# Side-chain substitutions in an antibody Fv against a YqaJ domain protein

The target is a YqaJ viral recombinase domain-containing protein from Bipolaris.

Target sequence: MSKFAPDNPESLKRAILRRAKDNSYKVGRIAALDYGWEAWVQADLGCYLSVEADTTEAVLQREEYPYGDGRRVDLGIYGPENIPWHWIEIKTQTPSQGKQDFLDNLMADWAKLDDVVVGQHHARLWAVGFWQSDGQGKPKGFANWDFEVANGMNVLYRTKYNPKFSKL

Starting Fv, with VH and VL each numbered sequentially: VH: EVQLVQSGAEVKKPGSSVKVSCKASGGSFSESSISWVRQAPGQGLEWMGVIYLKYGLIDYAQKFQGRVTITADESTSTAYMELSSLRSEDTAVYYCARLTKDEGGGYRPYWGQGTLVTVSS VL: NFMLTQPHSVSESPGKTVTISCTRSSGGTDRFLAQWYQQRPGSAPTTVIYRNSNRPSGVPDRFSGSIDSSSNSASLTISGLKTEDEADYYCQSTLVGKLYKVFGGGTKLTVL

Folding the sequences together gives this model.
Amino acid sequence: MSKFAPDNPESLKRAILRRAKDNSYKVGRIAALDYGWEAWVQADLGCYLSVEADTTEAVLQREEYPYGDGRRVDLGIYGPENIPWHWIEIKTQTPSQGKQDFLDNLMADWAKLDDVVVGQHHARLWAVGFWQSDGQGKPKGFANWDFEVANGMNVLYRTKYNPKFSKL
Amino acid sequence: EVQLVQSGAEVKKPGSSVKVSCKASGGSFSESSISWVRQAPGQGLEWMGVIYLKYGLIDYAQKFQGRVTITADESTSTAYMELSSLRSEDTAVYYCARLTKDEGGGYRPYWGQGTLVTVSS
Amino acid sequence: NFMLTQPHSVSESPGKTVTISCTRSSGGTDRFLAQWYQQRPGSAPTTVIYRNSNRPSGVPDRFSGSIDSSSNSASLTISGLKTEDEADYYCQSTLVGKLYKVFGGGTKLTVL
Repeated sequence: MSKFAPDNPESLKRAILRRAKDNSYKVGRIAALDYGWEAWVQADLGCYLSVEADTTEAVLQREEYPYGDGRRVDLGIYGPENIPWHWIEIKTQTPSQGKQDFLDNLMADWAKLDDVVVGQHHARLWAVGFWQSDGQGKPKGFANWDFEVANGMNVLYRTKYNPKFSKL
Repeated sequence: EVQLVQSGAEVKKPGSSVKVSCKASGGSFSESSISWVRQAPGQGLEWMGVIYLKYGLIDYAQKFQGRVTITADESTSTAYMELSSLRSEDTAVYYCARLTKDEGGGYRPYWGQGTLVTVSS
Repeated sequence: NFMLTQPHSVSESPGKTVTISCTRSSGGTDRFLAQWYQQRPGSAPTTVIYRNSNRPSGVPDRFSGSIDSSSNSASLTISGLKTEDEADYYCQSTLVGKLYKVFGGGTKLTVL
């Protein structure tokens, strides 16, 4: 099993998918107990990444401010000297939320990531959606997204560098 | 062994420019950040700016914005700092400082020997 | 921006322990990430602590660093003081997500 390499987007992808797989047995229960479980996913993934990062120079922080206007991002991963490596927006579907509304909010997170100003030239930007699998495949309108079914949990995600800025 | 060797001392007139080089050896140059720090006679350390080579990212202290330019040449493993419109108060020792990834995956800090720049009429 | 405040000087006897403080002036909800540099007269600075508590190879373990987030401060502690520890010491930090770096004014350590 490959070690977490916090500056590597593929390594972060694998960590996200592993958390979805390992937690799948409890997703139905958590979603049913709570009108939102984004904070739980954020905390679980954050905790996992924080433990994995203890053997590296990376620092994991929740609820950071990369947009420069008071808006927050769910998770940030920093390298040495506080250089931002990743900004991650998370969405989950709750039983009280319609599937299309959840998907619209996830797409809105994807669009919102274009407004990142902190690390705009180099930070990898992520929009990640989680919901309990319903036997259906990748949602219509998400052709350019990646979709995985991780042991009964659907994971829909997309990543980019900010398209408004060239690399330096 | 990681080493940083800076260019030699310079004497400059007010209004001119100086370009100080910082040649790195050892370690991965592309994984480095190179900061520039100066120290006027009898004074403390003053940060001027940084280049993060892996990301191609450059930032400058507000005080020097518009007068300082930091560059790097990966083919020669050399960073440069150019300060224009020199004034007598720019007389200082100019240091480069390198933070680079070691074999264990951690980052190790290294300093150059310093370059004295004297600005006098 | 913020300021880092250090005592101008500290002194202590050989064999004793000294602690040099570094207090950040503002906005202290951000994680405090501190580096410490030693500068002997006529020499370039050298790093003795980075990322709050890490020692570069070759730095004796009698040098230690700590952070106190509640007081918005960092500390460099030198135990078993030796005469060769006599130097100027600078703390340095930045805000999370910013590249801008701030140095403290420096502390002159005298070992008598």

Every structure and outcome here reflects how a computational model sees the interface, and none is a laboratory measurement.

## Trial 1: VH K54D + VL G97Y

What happens when a charge is reversed in CDR-H2 and a CDR-L3 glycine becomes tyrosine?

Result: The variant is a poorer predicted binder than the start. Neither design is placed reliably on the target, so contacts cannot explain the difference. The start remains the running best.

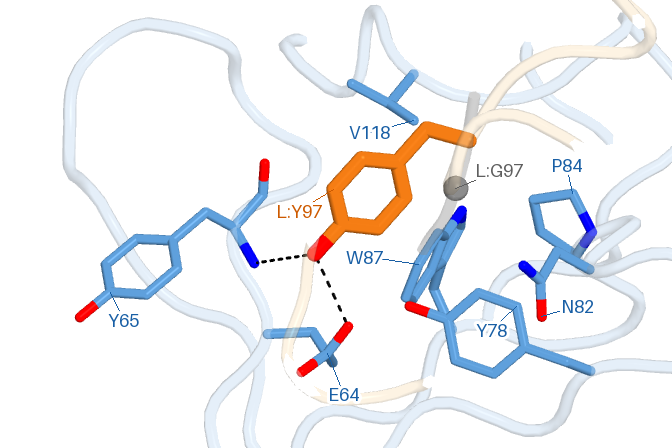
VL G97Y, with the old side chain gray, the new one orange, and target residues including Y78, N82 and P84 blue. In every panel, a dashed line is a polar contact in that particular model; the text follows the consensus of the predictions, so the two can differ.

## Trial 2: VH G106K + VL R31I

Suppose CDR-H3 gains a lysine while CDR-L1 trades arginine for isoleucine. How does the design fare?

Result: It comes out ahead in the prediction. The Fv now takes up a well-defined position, with VH K106 against target E57 and VL I31 against target Q61. A positive side chain plausibly suits the acidic loop around E57, although neither substitution can be credited alone. Both are carried forward.

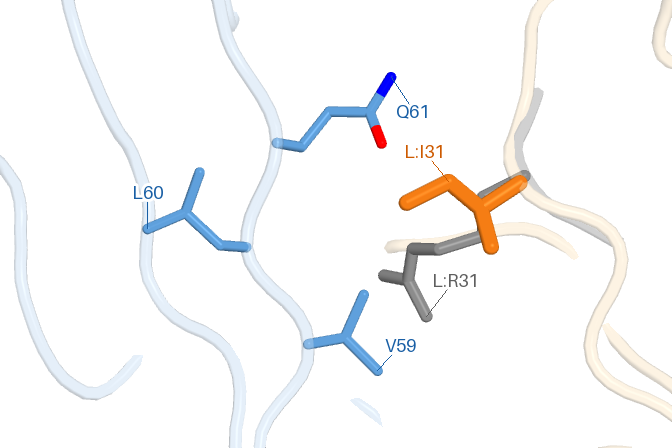
VL R31I beside target V59, L60 and Q61, with the old binder laid onto the new pose.

## Trial 3: VL V96L

Does one extra carbon in a hydrophobic CDR-L3 side chain matter?

Result: Leucine brings a predicted gain and joins the running best. Valine rests on target Y78, whereas leucine reaches both Y78 and N82, so its length probably fits these strand residues better. Elsewhere, VH K106 settles against target D54, and VL I31 shifts from target Q61 to V59. The gain comes even though VL D30 approaches the like-charged target E64.

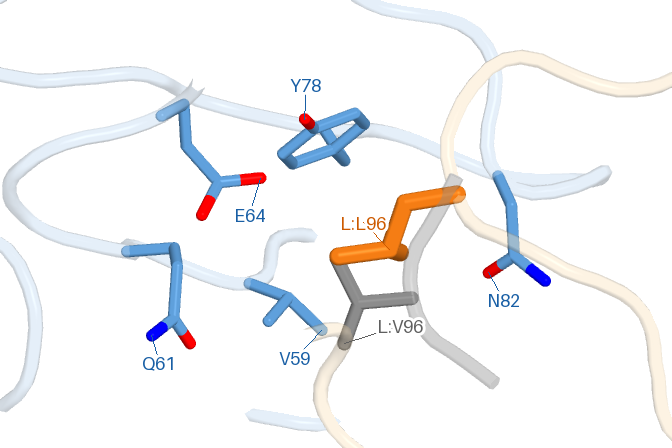
VL V96L with target residues including Q61, Y78 and N82.

## Trial 4: VH K54I + VH K106L

What if lysines in CDR-H2 and CDR-H3 both give way to hydrophobic residues?

Result: The predicted loss is large. In the running best, VH K54 forms a salt bridge with target D7, and VH K106 with target D54. Uncharged replacements cannot pair with these loop aspartates, which may be why the Fv no longer has a dependable placement. The trial does not show which lysine matters more, and both stay.

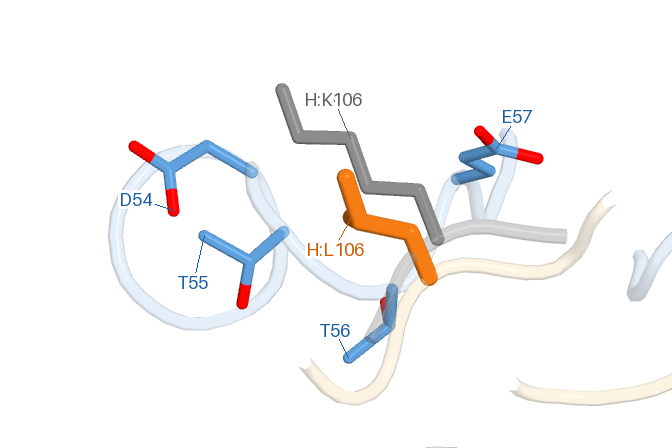
VH K106L beside target D54, T55, T56 and E57.

## Trial 5: VL L33I

How does CDR-L1 respond when leucine is exchanged for its isomer?

Result: The prediction is essentially level, and leucine stays. Either residue leans on target V59, suggesting that this hydrophobic contact tolerates a different branch point. VL T94 gains a backbone hydrogen bond to target N82 while VL R51 loses one to the backbone of target G79, changes that may offset each other.

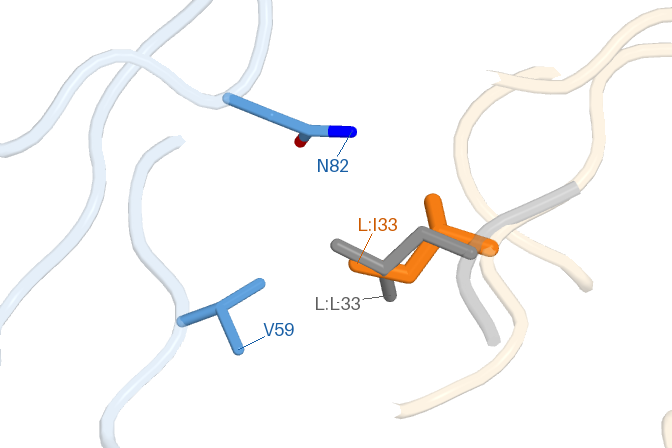
VL L33I with target V59 and N82.

## Trial 6: VH S33T + VH Y52D

What follows from adding a methyl group in CDR-H1 and replacing a CDR-H2 ring with an acid?

Result: The pair underperforms in silico and is dropped. VH S33 hydrogen-bonds to target E81, and threonine keeps the contact without the bond. VH Y52 covers target E81 and I83, while aspartate meets only I83. The missing bond or an added negative charge near E81 could be responsible.

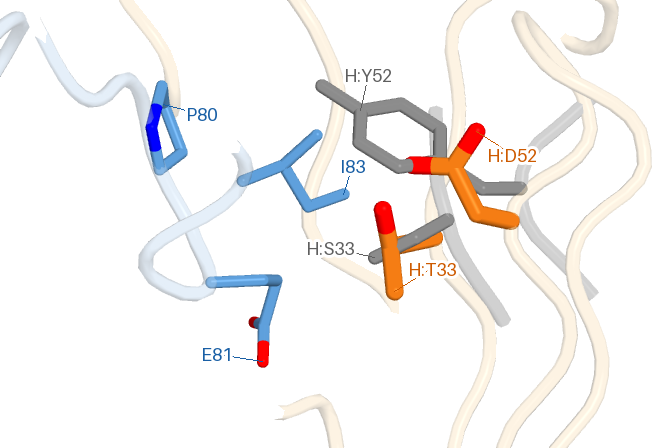
VH S33T + VH Y52D with target P80, E81 and I83.

## Trial 7: VL T94I

Is isoleucine preferred to the smaller, polar threonine at this CDR-L3 position?

Result: Isoleucine comes out behind in the prediction, so the running best stands. Both residues lie against target N82, but VL I31 loses target V59 and VL R51 loses its packing against target T56. The bulkier side chain may nudge the neighbouring loops out of place.

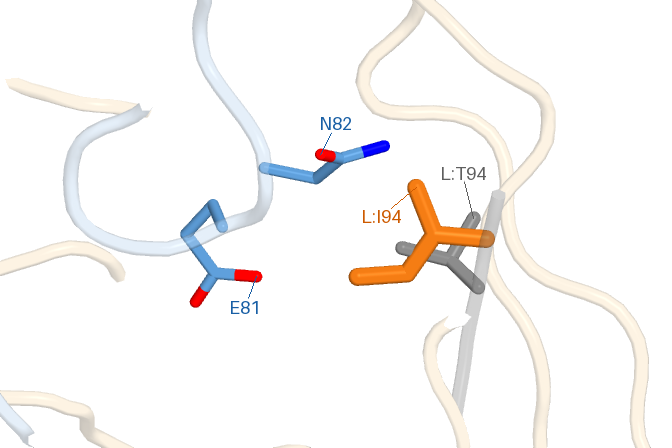
VL T94I next to target E81 and N82.

## Trial 8: VL L96T

And what if the CDR-L3 leucine at VL 96 becomes a shorter residue with a hydroxyl group?

Result: This is a predicted loss, and leucine is retained. Threonine holds target Y78 but, like the similarly shaped valine, misses N82. The salt bridge from VH K106 to target D54 also disappears. Taken together, the three residues tried suggest that reach matters here.

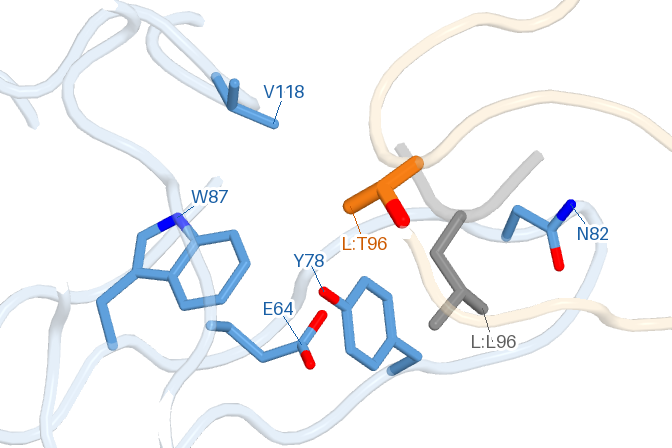
VL L96T among target residues including E64, Y78 and N82.

## Trial 9: VH Y55S

Tyrosine and serine both carry a hydroxyl. Can one stand in for the other in CDR-H2?

Result: Serine makes a far poorer predicted binder. The tyrosine hydrogen-bonds to target W85 and presses against target H122, and without it the whole Fv's position becomes uncertain. The ring probably both supplies packing surface and holds the hydroxyl at a distance serine cannot span. Tyrosine stays.

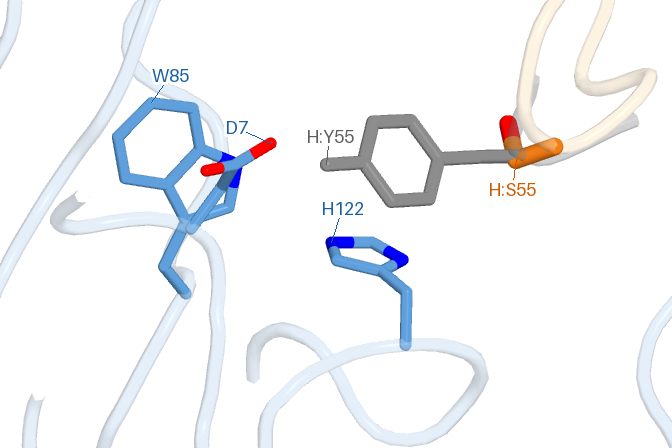
VH Y55S with target D7, W85 and H122, the variant laid onto the earlier design's pose.

## Trial 10: VH Y52V + VH T100V

What comes of placing valines in both CDR-H2 and CDR-H3?

Result: The variant roughly ties with the running best in silico and is not adopted. Valine at VH 52 preserves the contacts with target E81 and I83, so a ring appears dispensable in this setting. Neither residue at VH 100 engages the target consistently. VH K101 gains a salt bridge to target D7, while the framework residue VL Y50 loses target T56.

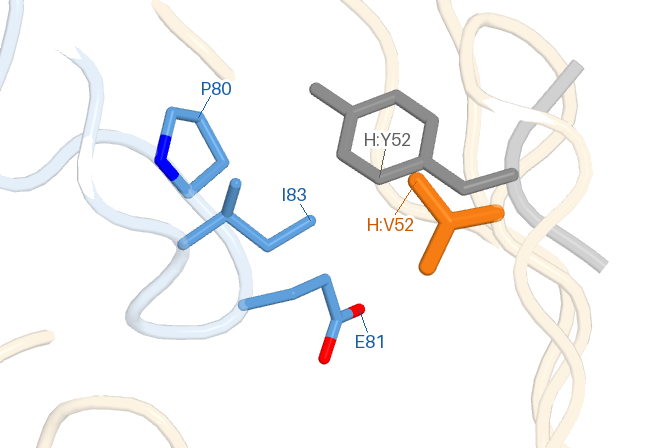
VH Y52V with target P80, E81 and I83.

## Trial 11: VH L57A

What does trimming a CDR-H2 leucine to a methyl group do?

Result: The design falls far behind in the prediction and is set aside. Leucine sits against target I83, whereas alanine only grazes target H121. VH Y52 also loses target E81, and VL N54 its hydrogen bond to target T55. New VL contacts with target N82 and T56 apparently cannot make up for the lost hydrophobic cover on I83.

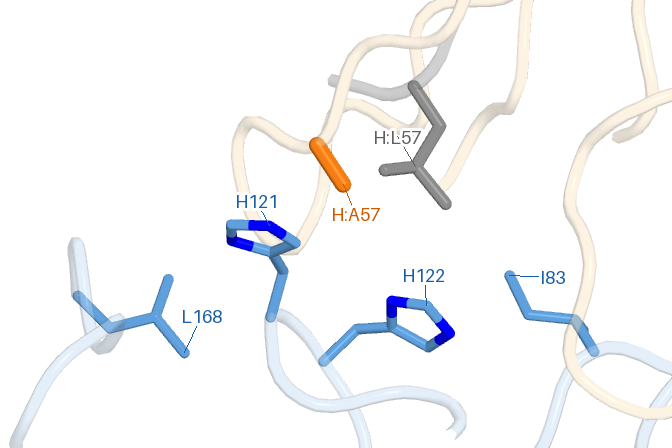
VH L57A with target I83, H121, H122 and L168.

## Trial 12: VH G56L

Next door in CDR-H2, how is a leucine received in place of glycine?

Result: It outperforms the running best in silico and is carried forward. Its own contacts explain little, since glycine skims target L168 and leucine merely brushes target K167. The benefit may be indirect: VH Y107 gains packing and a backbone hydrogen bond with target T56, VL I31 regains target Q61, and VL D30 is no longer close to target E64.

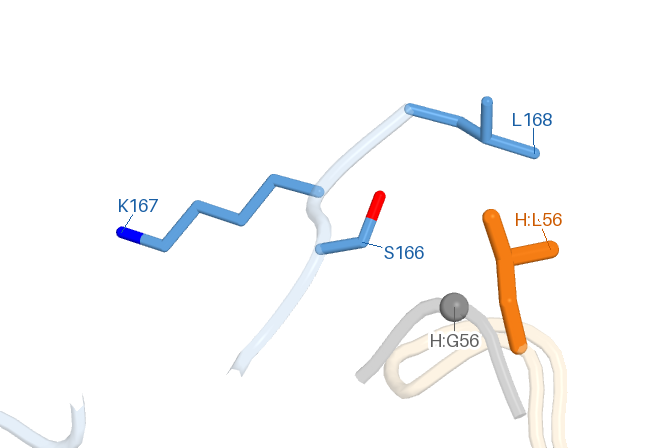
VH G56L near target S166, K167 and L168.

## Trial 13: VH Y52V + VL L95I

How does valine at VH 52 fare on this new background, paired with an isomer swap in CDR-L3?

Result: The combination is a poorer predicted binder, and neither substitution is kept. This time valine retains target E81 but loses I83. At VL 95, leucine and isoleucine alike make only glancing contact with target N82. Uncovering I83 is a plausible cause, though the VL substitution may contribute.

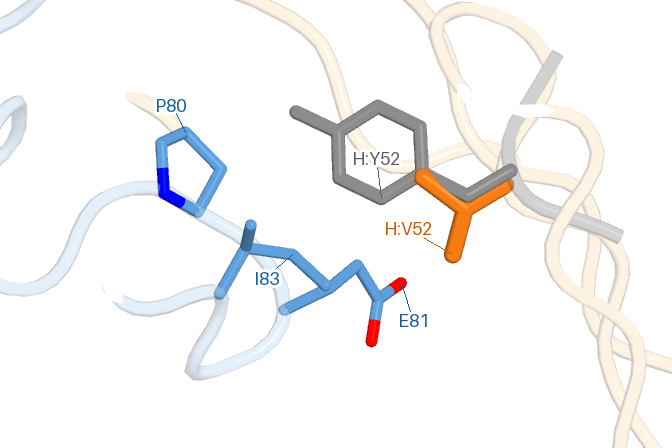
VH Y52V alongside target P80, E81 and I83.

## Trial 14: VH S33G + VL L95F

What if CDR-H1 gives up a small side chain while CDR-L3 takes on an aromatic one?

Result: A large predicted loss follows, leaving the running best unchanged. The variant has no clear docking position. Glycine lacks the hydroxyl that VH S33 can offer target E81, and phenylalanine may crowd a spot where leucine only brushes target N82. Either or both could matter.

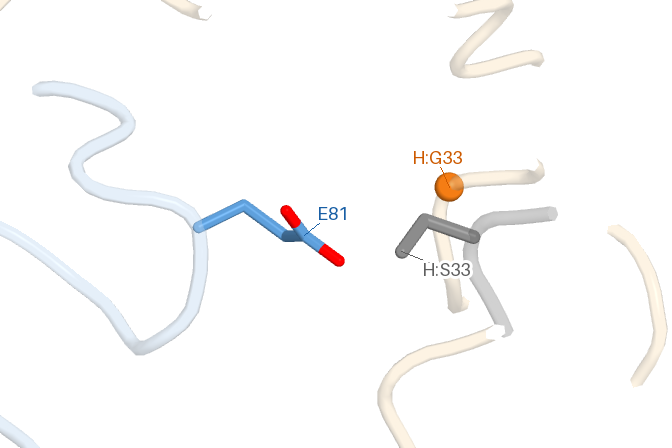
VH S33G with target E81.

## Trial 15: VL T94G + VL L95H

What is the effect of putting glycine and histidine side by side in CDR-L3?

Result: The variant is a better predicted binder and becomes the running best. The backbone hydrogen bond to target N82 passes from VL T94 to VL H95, while VL G94 scarcely meets N82. Glycine's flexibility may let the loop settle differently, consistent with bulky isoleucine faring poorly there, but the two substitutions are not tested separately. The gain survives lost hydrogen bonds from VH Y107 to target T56 and from VL R51 to target N82.

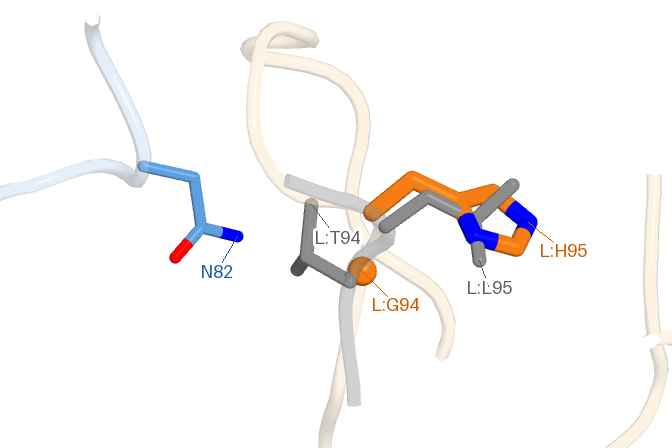
VL T94G + VL L95H with target N82.

## The overall best design

The design from trial 15 is a far better predicted binder than the start, and its interface is modelled with confidence. It carries VH G56L + G106K and VL R31I + T94G + L95H + V96L.

Final sequence: VH: EVQLVQSGAEVKKPGSSVKVSCKASGGSFSESSISWVRQAPGQGLEWMGVIYLKYLLIDYAQKFQGRVTITADESTSTAYMELSSLRSEDTAVYYCARLTKDEGGKYRPYWGQGTLVTVSS VL: NFMLTQPHSVSESPGKTVTISCTRSSGGTDIFLAQWYQQRPGSAPTTVIYRNSNRPSGVPDRFSGSIDSSSNSASLTISGLKTEDEADYYCQSGHLGKLYKVFGGGTKLTVL

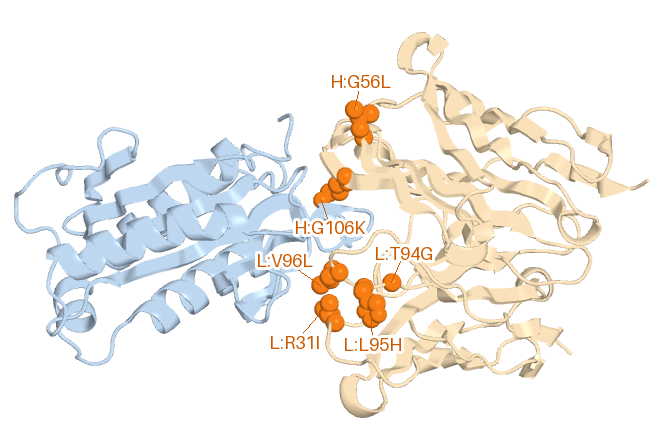
The whole final complex, with the target pale blue, the binder pale orange, and side chains that differ from the start as orange spheres.

## What does this target want from a binder?

The predictions favor substantial hydrophobic side chains around target I83 and H122, most clearly tyrosine at VH 55, which also bonds to target W85, and leucine at VH 57. Tyrosine at VH 52 covers I83 more consistently than valine. They also favor leucine at VL 96, spanning target Y78 and N82, and at VH 56, where the effect seems indirect.

The target's acidic loops are matched by positive or hydrogen-bonding partners: VH K54 for D7, VH K106 for D54, and VH S33 and VL K101 for E81. Target N82 takes backbone hydrogen bonds from CDR-L3, where VL G94 and H95 are favored as a pair.

The predictions argue against shortening VH 55, VH 57 or VL 96, and against isoleucine at VL 94. With less certainty, because those substitutions come in pairs, they also disfavor removing both VH lysines, placing an acid at VH 52 or VH 54, and replacing the serine at VH 33.